# Side-chain changes in a minibinder against an anti-sigma factor antagonist

The binder covers a largely helical surface of an anti-sigma factor antagonist from Cyanobacteriota. Leucine, isoleucine and methionine side chains share this surface with serines, threonines, arginines and a histidine. All structures and binding effects described here are computed predictions, not experimental findings.

Target sequence: MNQNIKIIQLTGILDGTQADQLRNEVSQCLTTGARCVLIDFQDVTFMDSSGLAALITAVRLIHDQGKKLYLCSVNQQVKMLLELTSMDRIFRIFADQEEFLTQAKDEPSS

Starting binder sequence: SSKAILKFRKDSFPELIEEWIKDPDNPELQERIRKFVEDTKKLFKKKGINSEEAKEFIKFMDYFA

Computed backbone of the complex, before any changes:
């Protein structure tokens, strides 16, 4: 795995009960040297508004350290929540890890 | 209409969050977000806007207020 990229794979239901765990995982990533964090939603089946708020907080933490956060593999329910809240404007979302790794290599080197 | 009002508030919130992400310790921005959330709740209550979409949007915004 590229040392410049840290991948966090989430599973199941992303709601308010997951907020502390997500924050802790992001905080641990911020202590490494990684400049990019990719959150993989492949195994996430459902997200509610509390889970989305936790993601926004993670973006803030990552941005405060001068790093980038990306998402991939969101399902239709997650996509609908992002659109419902208009937060799809906040996130860069890739179809899967492969697309991210291909396109993100071109973006950060610029 | 209820859909138009909801859309208008929804379209305004991302700009506040983008600003907050860039300057998270800014107390004036935090207050603007809090007032936006309170004003939106009052407007939805006054207009009887209580769809599941509106409830979910309020629940989301409340996290930042």
């Amino acid at each position: 795995m590229n040392q410049n990229i840290k991948i966090i794979q989430l599973t199941g239901i992303l709601d308010g009960t997951q907020a502390d765990q997500l924050r802790n995982e992001v905080s641990q990533c911020l202590t490494t040297g990684a400049r990019c964090v990719l959150i993989d939603f492949q195994d996430v089946t459902f997200m509610d508004s509390s889970g989305l708020a936790a993601l926004i907080t993670a973006v803030r933490l990552i941005h405060d350290q001068g790093k980038k956060l990306y998402l991939c593999s969101v399902n239709q329910q997650v996509k609908m929540l992002l659109e419902l809240t208009s937060m799809d404007r906040i996130f860069r979302i890739f179809a899967d890890q492969e697309e991210f790794l291909t396109q993100a290599k071109d973006e950060p080197s610029s | 209409s209820s859909k138009a009002i909801l859309k208008f508030r929804k379209d305004s919130f991302p700009e506040l969050i983008e600003e907050w992400i860039k300057d998270p310790d800014n107390p004036e921005l935090q207050e603007r977000i809090r007032k936006f959330v309170e004003d939106t709740k009052k407007l939805f209550k006054k207009k009887g806007i209580n769809s599941e979409e509106a409830k979910e949007f309020i629940k989301f915004m409340d996290y930042f207020a």

The 65-residue minibinder meets the target mainly through helices 1 and 3. Each candidate is made from the best design so far, the incumbent, and compared with it. All changes are in the binder.

## E56T

Predicted binding after E56T is better than that of the starting design. In helix 3, the glutamate hydrogen-bonds to target S49 and rests against target L84, whereas threonine keeps only the L84 contact. Elsewhere, binder D11 gains a salt bridge to target R89 and binder I21 reaches target I56, which may outweigh the lost bond. This candidate becomes the incumbent.

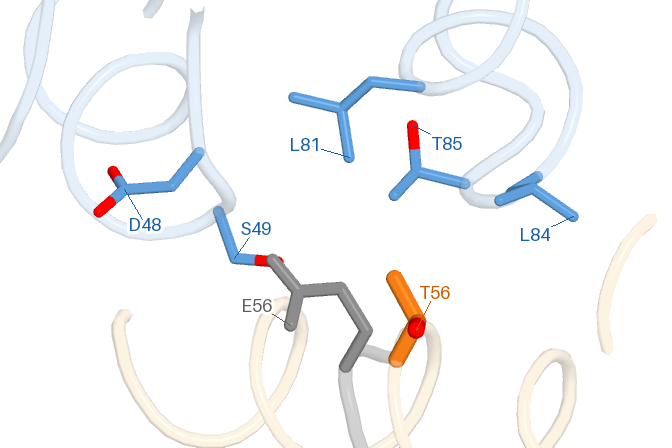
E56T near target S49, L84 and T85, with the old side chain in gray, the new one in orange and target residues in blue. These views use one predicted model apiece and draw its polar contacts as dashes; some don't hold up in repeat predictions, and the text doesn't count them.

## P14A

Modelling P14A suggests essentially unchanged binding to the target. The helix 1 proline lies against target S86, M87 and R89, and alanine gives up M87. Nearby polar contacts rearrange: binder K10 loses two hydrogen bonds, binder D11 gains one to target S86, and binder E18 takes over the salt bridge to target R89. Gains and losses may cancel, and the incumbent stays.

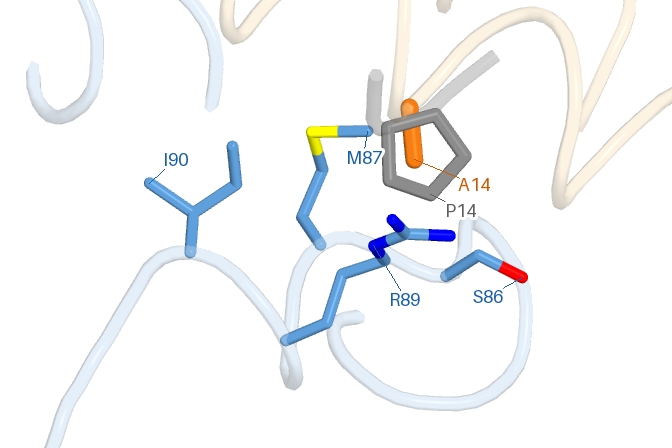
P14A beside target S86, M87, R89 and I90.

## F60R

The F60R variant is predicted to bind the target far less avidly than the incumbent. From helix 3, the phenylalanine contacts target L52, A53, I56, T85 and M87. With arginine, the binder cannot be placed reliably on the target, plausibly because this mostly nonpolar patch offers little compensation for burying a charge. The change is discarded.

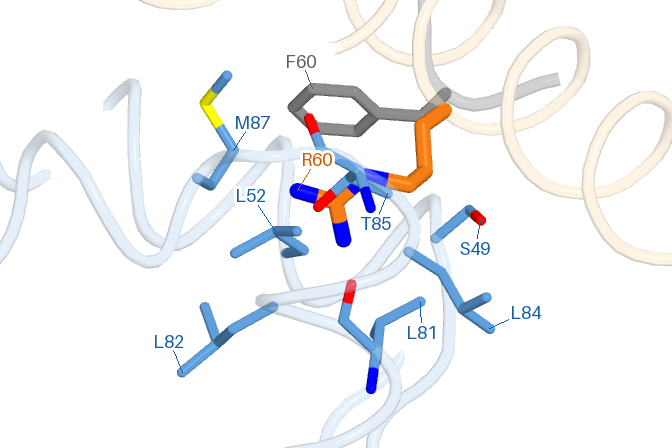
F60R overlaid on the incumbent's pose, with target L52, L81, T85 and M87.

## F60G

In the F60G variant, modelled recognition of the target is much poorer than in the incumbent. Glycine removes the ring that spans those five target residues, and no dependable bound arrangement emerges. Because no charge is introduced here, the loss of nonpolar packing appears sufficient to disrupt the interface. Binder F60 is retained.

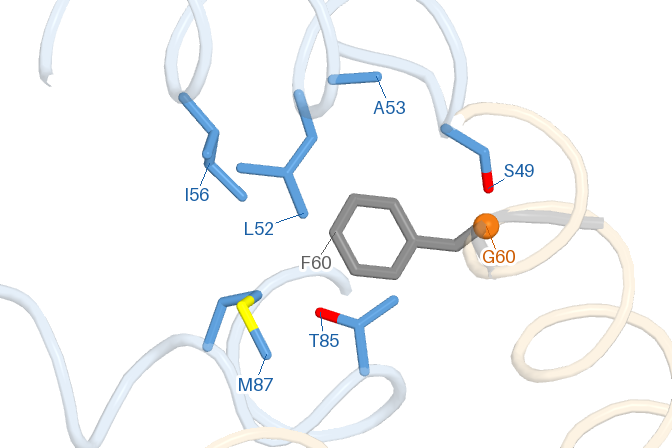
F60G overlaid on the incumbent's pose, with target L52, A53, I56, T85 and M87.

## K47E

Per the model, K47E probably does not alter affinity for the target. The position lies in helix 2, where neither lysine nor glutamate makes a lasting contact with the target. That separation likely explains why a charge reversal is tolerated. The change is not carried forward.

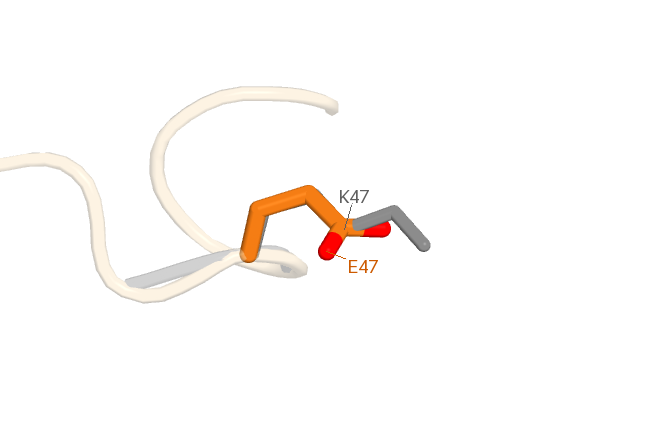
K47E, with no target residue close enough to be drawn.

## P14L+Y63F

Computed binding after P14L+Y63F is on par with that of the incumbent. In helix 1, leucine keeps target M87 and R89 and exchanges S86 for I90. In helix 3, phenylalanine touches target S49 and S50 as well as the tyrosine's partner, A53. Binder K10, however, loses its contacts with target E83, L84 and S86, possibly offsetting the added packing. Neither change is kept.

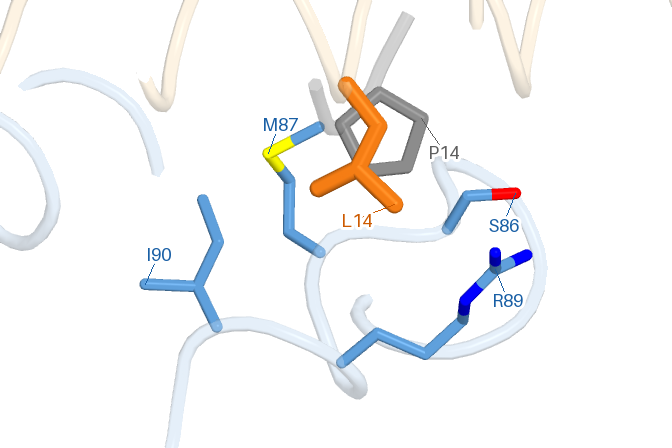
P14L beside target S86, M87, R89 and I90.

## E18K+K22L

The prediction for E18K+K22L suggests little difference in binding. Both helix 1 positions keep their partners, target I90 for position 18 and target H63 for position 22, although binder I17 and I21 lose touch with target I56. The original charges seem dispensable, as expected if these contacts rely on the carbon portions of the side chains. The incumbent stands.

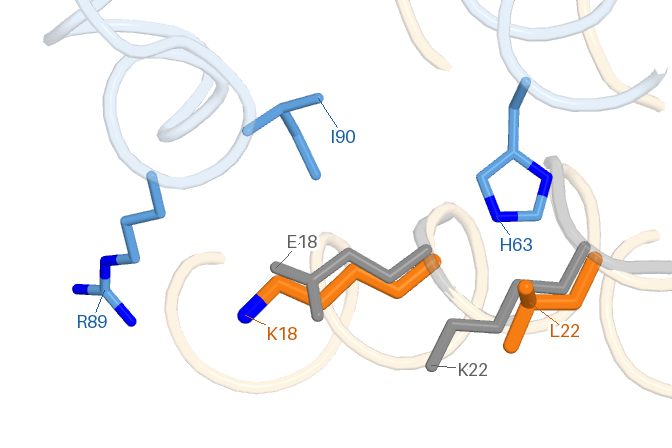
E18K+K22L with target H63, R89 and I90.

## F57Y

The F57Y variant is expected to bind the target less avidly than the incumbent. The helix 3 phenylalanine sits against target T85, while tyrosine only grazes target L84 and T85. Binder K10 also loses a hydrogen bond to the target E83 backbone, and binder I17 and F60 lose target I56 and A53, respectively. The added hydroxyl may be hard to accommodate without shifting neighboring side chains. The change is dropped.

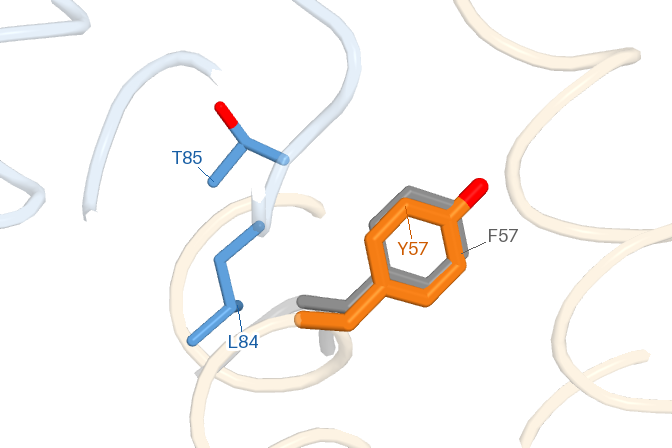
F57Y next to target L84 and T85.

## F60I

In the F60I variant, predicted recognition of the target is poorer than in the incumbent. Isoleucine retains target L52, A53 and T85 but misses I56 and M87. Binder F13 picks up target M87, while binder K10 loses two hydrogen bonds and binder I17 loses target I56. A shorter, branched side chain apparently covers too little of the patch despite being nonpolar, and the incumbent is unchanged.

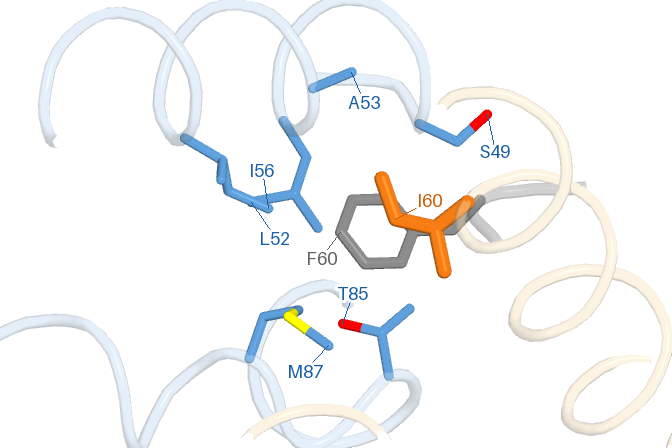
F60I among target L52, A53, I56, T85 and M87.

## F60M

Per the model, F60M probably lowers affinity for the target. Methionine reaches target L52, T85 and M87 but not A53 or I56. Binder I17, W20 and I21 also lose target I56, although binder K10 and F13 gain contacts. Like isoleucine, methionine costs less than arginine or glycine, suggesting that nonpolar bulk helps and a broad ring fits best. Phenylalanine stays.

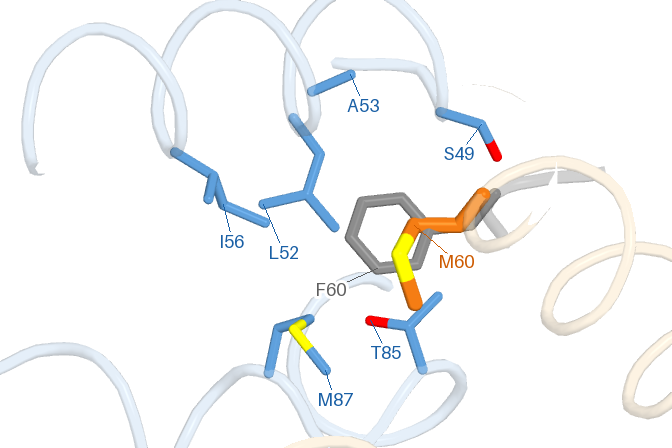
F60M among target L52, A53, I56, T85 and M87.

## W20Y+I21Y

Modelled binding after W20Y+I21Y is far worse than that of the incumbent. In helix 1, the tryptophan covers target I56, T57 and R60, of which tyrosine keeps only R60. The tyrosine at binder position 21 adds target R60, I90 and a backbone hydrogen bond with H63 to the isoleucine's contacts. Lost tryptophan packing or crowding by the larger neighbor could be responsible, but the two changes are not tested separately. Both are discarded.

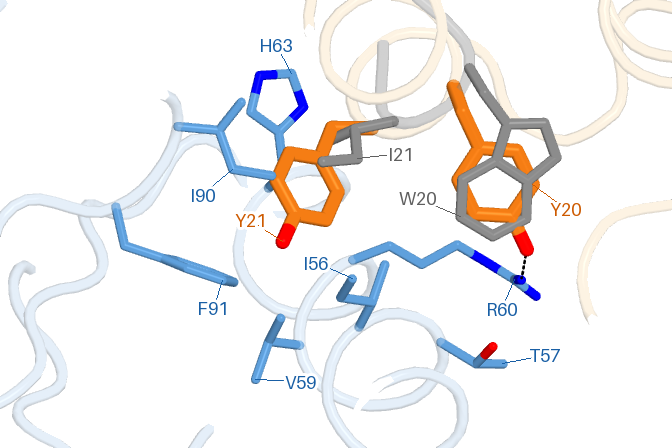
W20Y+I21Y with target I56, T57, V59, R60, H63 and I90.

## F64E

Modelling F64E suggests much poorer binding to the target. This helix 3 phenylalanine lies on target A53 and I56, and glutamate touches only I56. Binder I17, W20 and I21 all lose target I56, while binder K59 gains target S49. A carboxylate is probably ill suited to the nonpolar surface where the two binder helices converge. The incumbent stays.

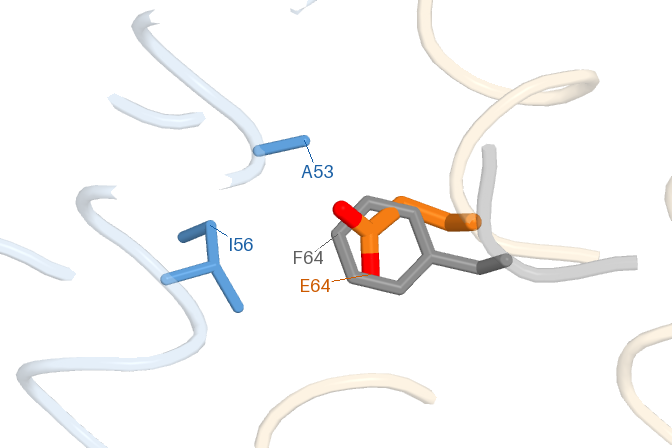
F64E beside target A53 and I56.

## E18V

The E18V variant is predicted to bind the target about as well as the incumbent. Valine rests against target I90 as glutamate does, and no other contact shifts. Together with the earlier candidate carrying lysine here, this suggests that the helix 1 position has little preference for charge. The change is not adopted.

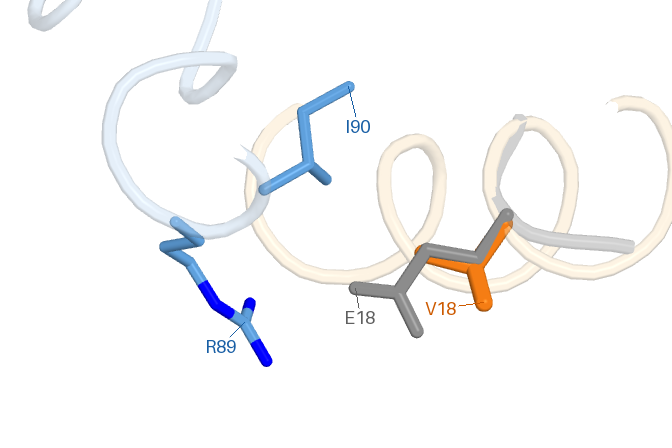
E18V near target R89 and I90.

## D11W+K22Y

In the D11W+K22Y variant, computed recognition of the target is poorer than in the incumbent. Both changes lie in helix 1. Tryptophan replaces the aspartate's salt bridge to target R89 with packing and a backbone hydrogen bond, while tyrosine keeps the lysine's contact with target H63. Binder I17 loses target I56. The missing charge pair is a plausible cause, though neither change is isolated, and neither is kept.

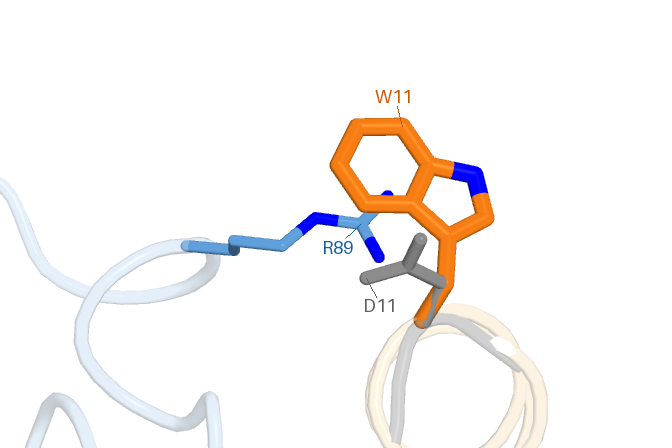
D11W next to target R89.

## P14V

Per the model, P14V probably boosts affinity for the target. Valine keeps target S86 and R89 but loses M87. Binder K10 also loses its backbone hydrogen bond to target S86, and binder I17 and I21 lose target I56, so the contacts do not explain the gain. Removing proline from a helix seems insufficient as a reason, since neither the alanine nor the leucine candidate improves. P14V joins E56T in the incumbent.

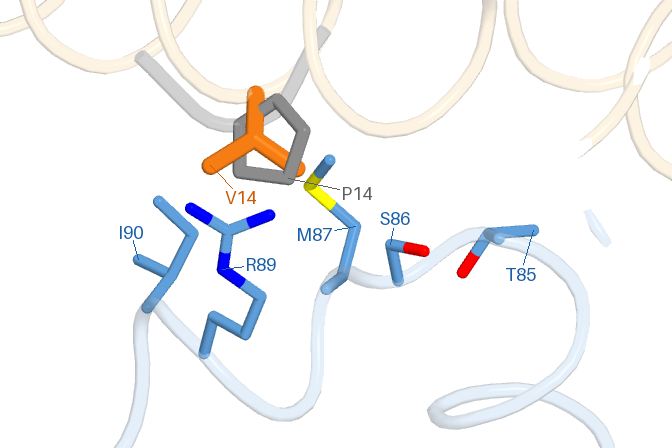
P14V beside target S86, M87 and R89.

## K10L

Predicted binding after K10L is far worse than that of the incumbent. The helix 1 lysine donates a hydrogen bond to the backbone of target L84 and touches target S86. Leucine settles against target L84 and T85, and binder I21 gains target I90. Leucine has no side-chain donor, however, and may leave the target's backbone carbonyl without a partner. Lysine is retained.

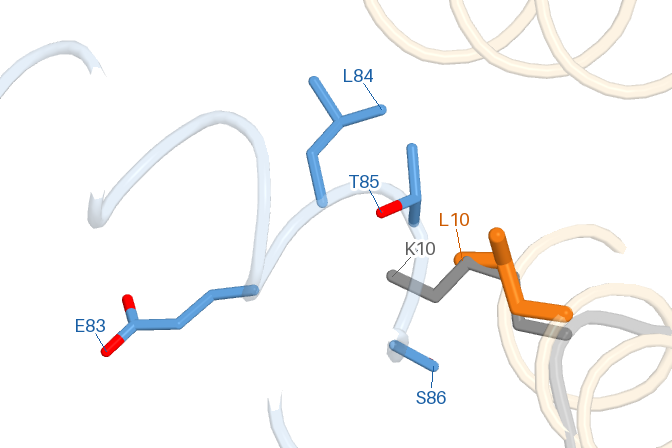
K10L with target E83, L84, T85 and S86.

## I17R

The calculation for I17R suggests much poorer binding to the target. The helix 1 isoleucine nestles against target M87 and I90, whereas the arginine variant yields no trustworthy model of the complex. As at binder position 60, a long, charged side chain probably conflicts with nonpolar surroundings. The change is rejected.

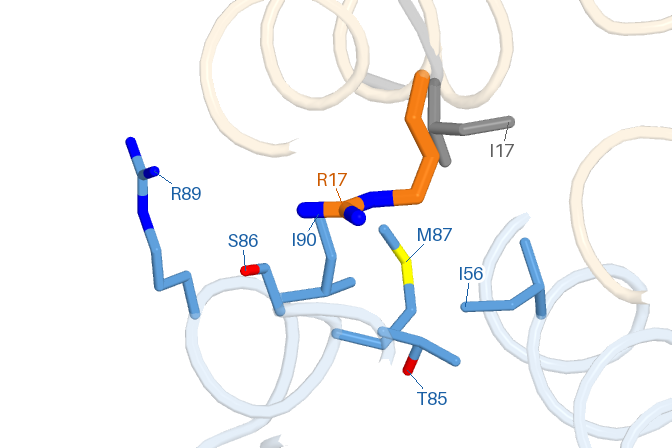
I17R overlaid on the incumbent's pose, with target I56, M87 and I90.

## P24G+Y63H

The P24G+Y63H variant is expected to bind the target more avidly than the incumbent. In helix 3, histidine preserves the tyrosine's contacts with target S49, S50 and A53 and adds a hydrogen bond to S50. In the loop after helix 1, glycine gives up most of the proline's contact with target R60, which now forms a salt bridge with binder D25. Binder I17 and W20 gain target I56 and T57, respectively. The new hydrogen bond and a more flexible loop could each contribute, but their effects cannot be separated. Both changes enter the incumbent.

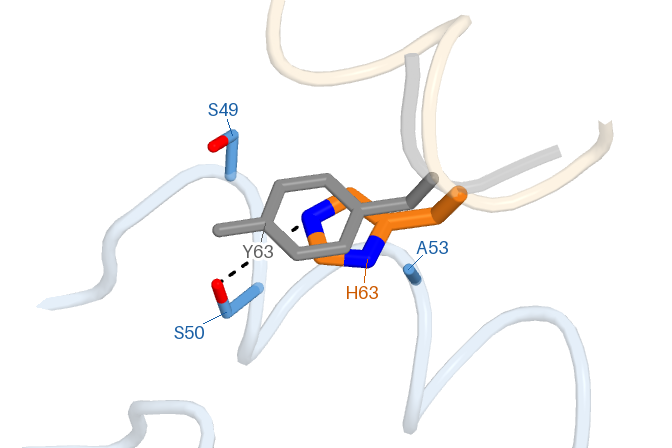
Y63H beside target S49, S50 and A53.

## K22P

In the K22P variant, modelled recognition of the target is about equal to that of the incumbent. At the end of helix 1, lysine leans on target H63, while proline only brushes target R60 and H63. Binder W20 and I21 gain backbone hydrogen bonds to target R60, and binder I17 loses target I56. These shifts may balance, and the change is not kept.

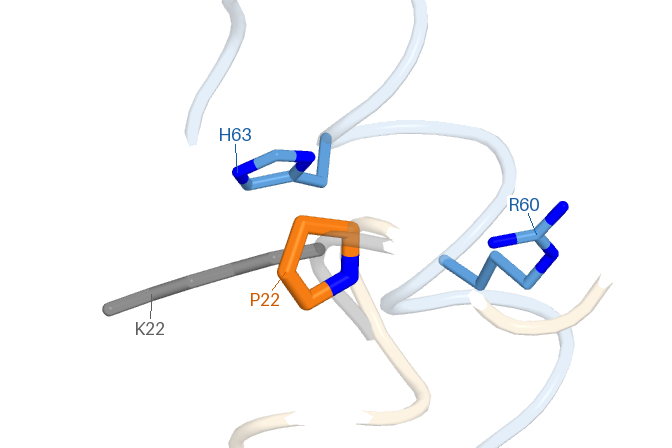
K22P near target R60 and H63.

## E56T+P14V+P24G+Y63H

The best design overall carries these four changes. It is predicted to bind far better than the starting design, and its interface is modelled with confidence.

Final binder sequence: SSKAILKFRKDSFVELIEEWIKDGDNPELQERIRKFVEDTKKLFKKKGINSEEAKTFIKFMDHFA

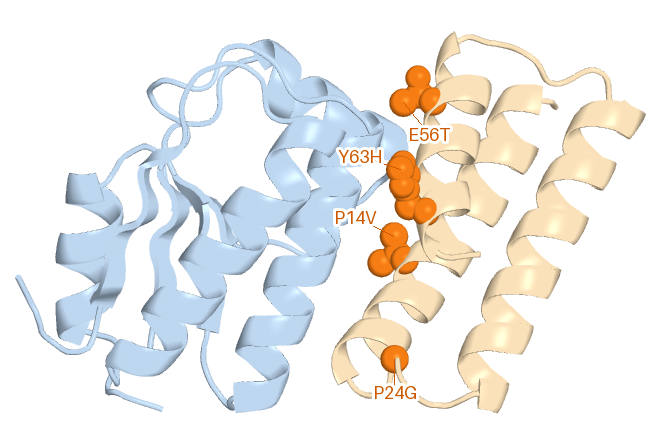
The whole final complex, with the target in pale blue, the binder in pale orange and side chains that differ from the start as orange spheres.

## What the target wants from a binder

The predictions favor a nonpolar core over target L52, A53, I56, M87 and I90. Binder F60 is central, and phenylalanine outperforms every replacement tried there. Aromatic F64 and aliphatic I17 complete this core on the binder side. Binder W20 and I21 extend it toward target T57, V59 and R60, although the evidence for them comes from a paired change.

Around the core, the predictions favor specific polar partners, most clearly a hydrogen-bond donor such as lysine at binder position 10 for the target L84 backbone. The best design also pairs binder D11 with target R89, binder D25 with target R60, and binder H63 with target S50, though none of these pairings is tested alone. Threonine at binder position 56 and valine at 14 are each favored, for reasons their own contacts do not reveal. Binder positions 18, 22 and 47 appear comparatively tolerant.

The predictions argue against charge at binder positions 17, 60 and 64, a smaller side chain at 60, leucine at 10, an added hydroxyl at 57, and tyrosines at 20 and 21 together.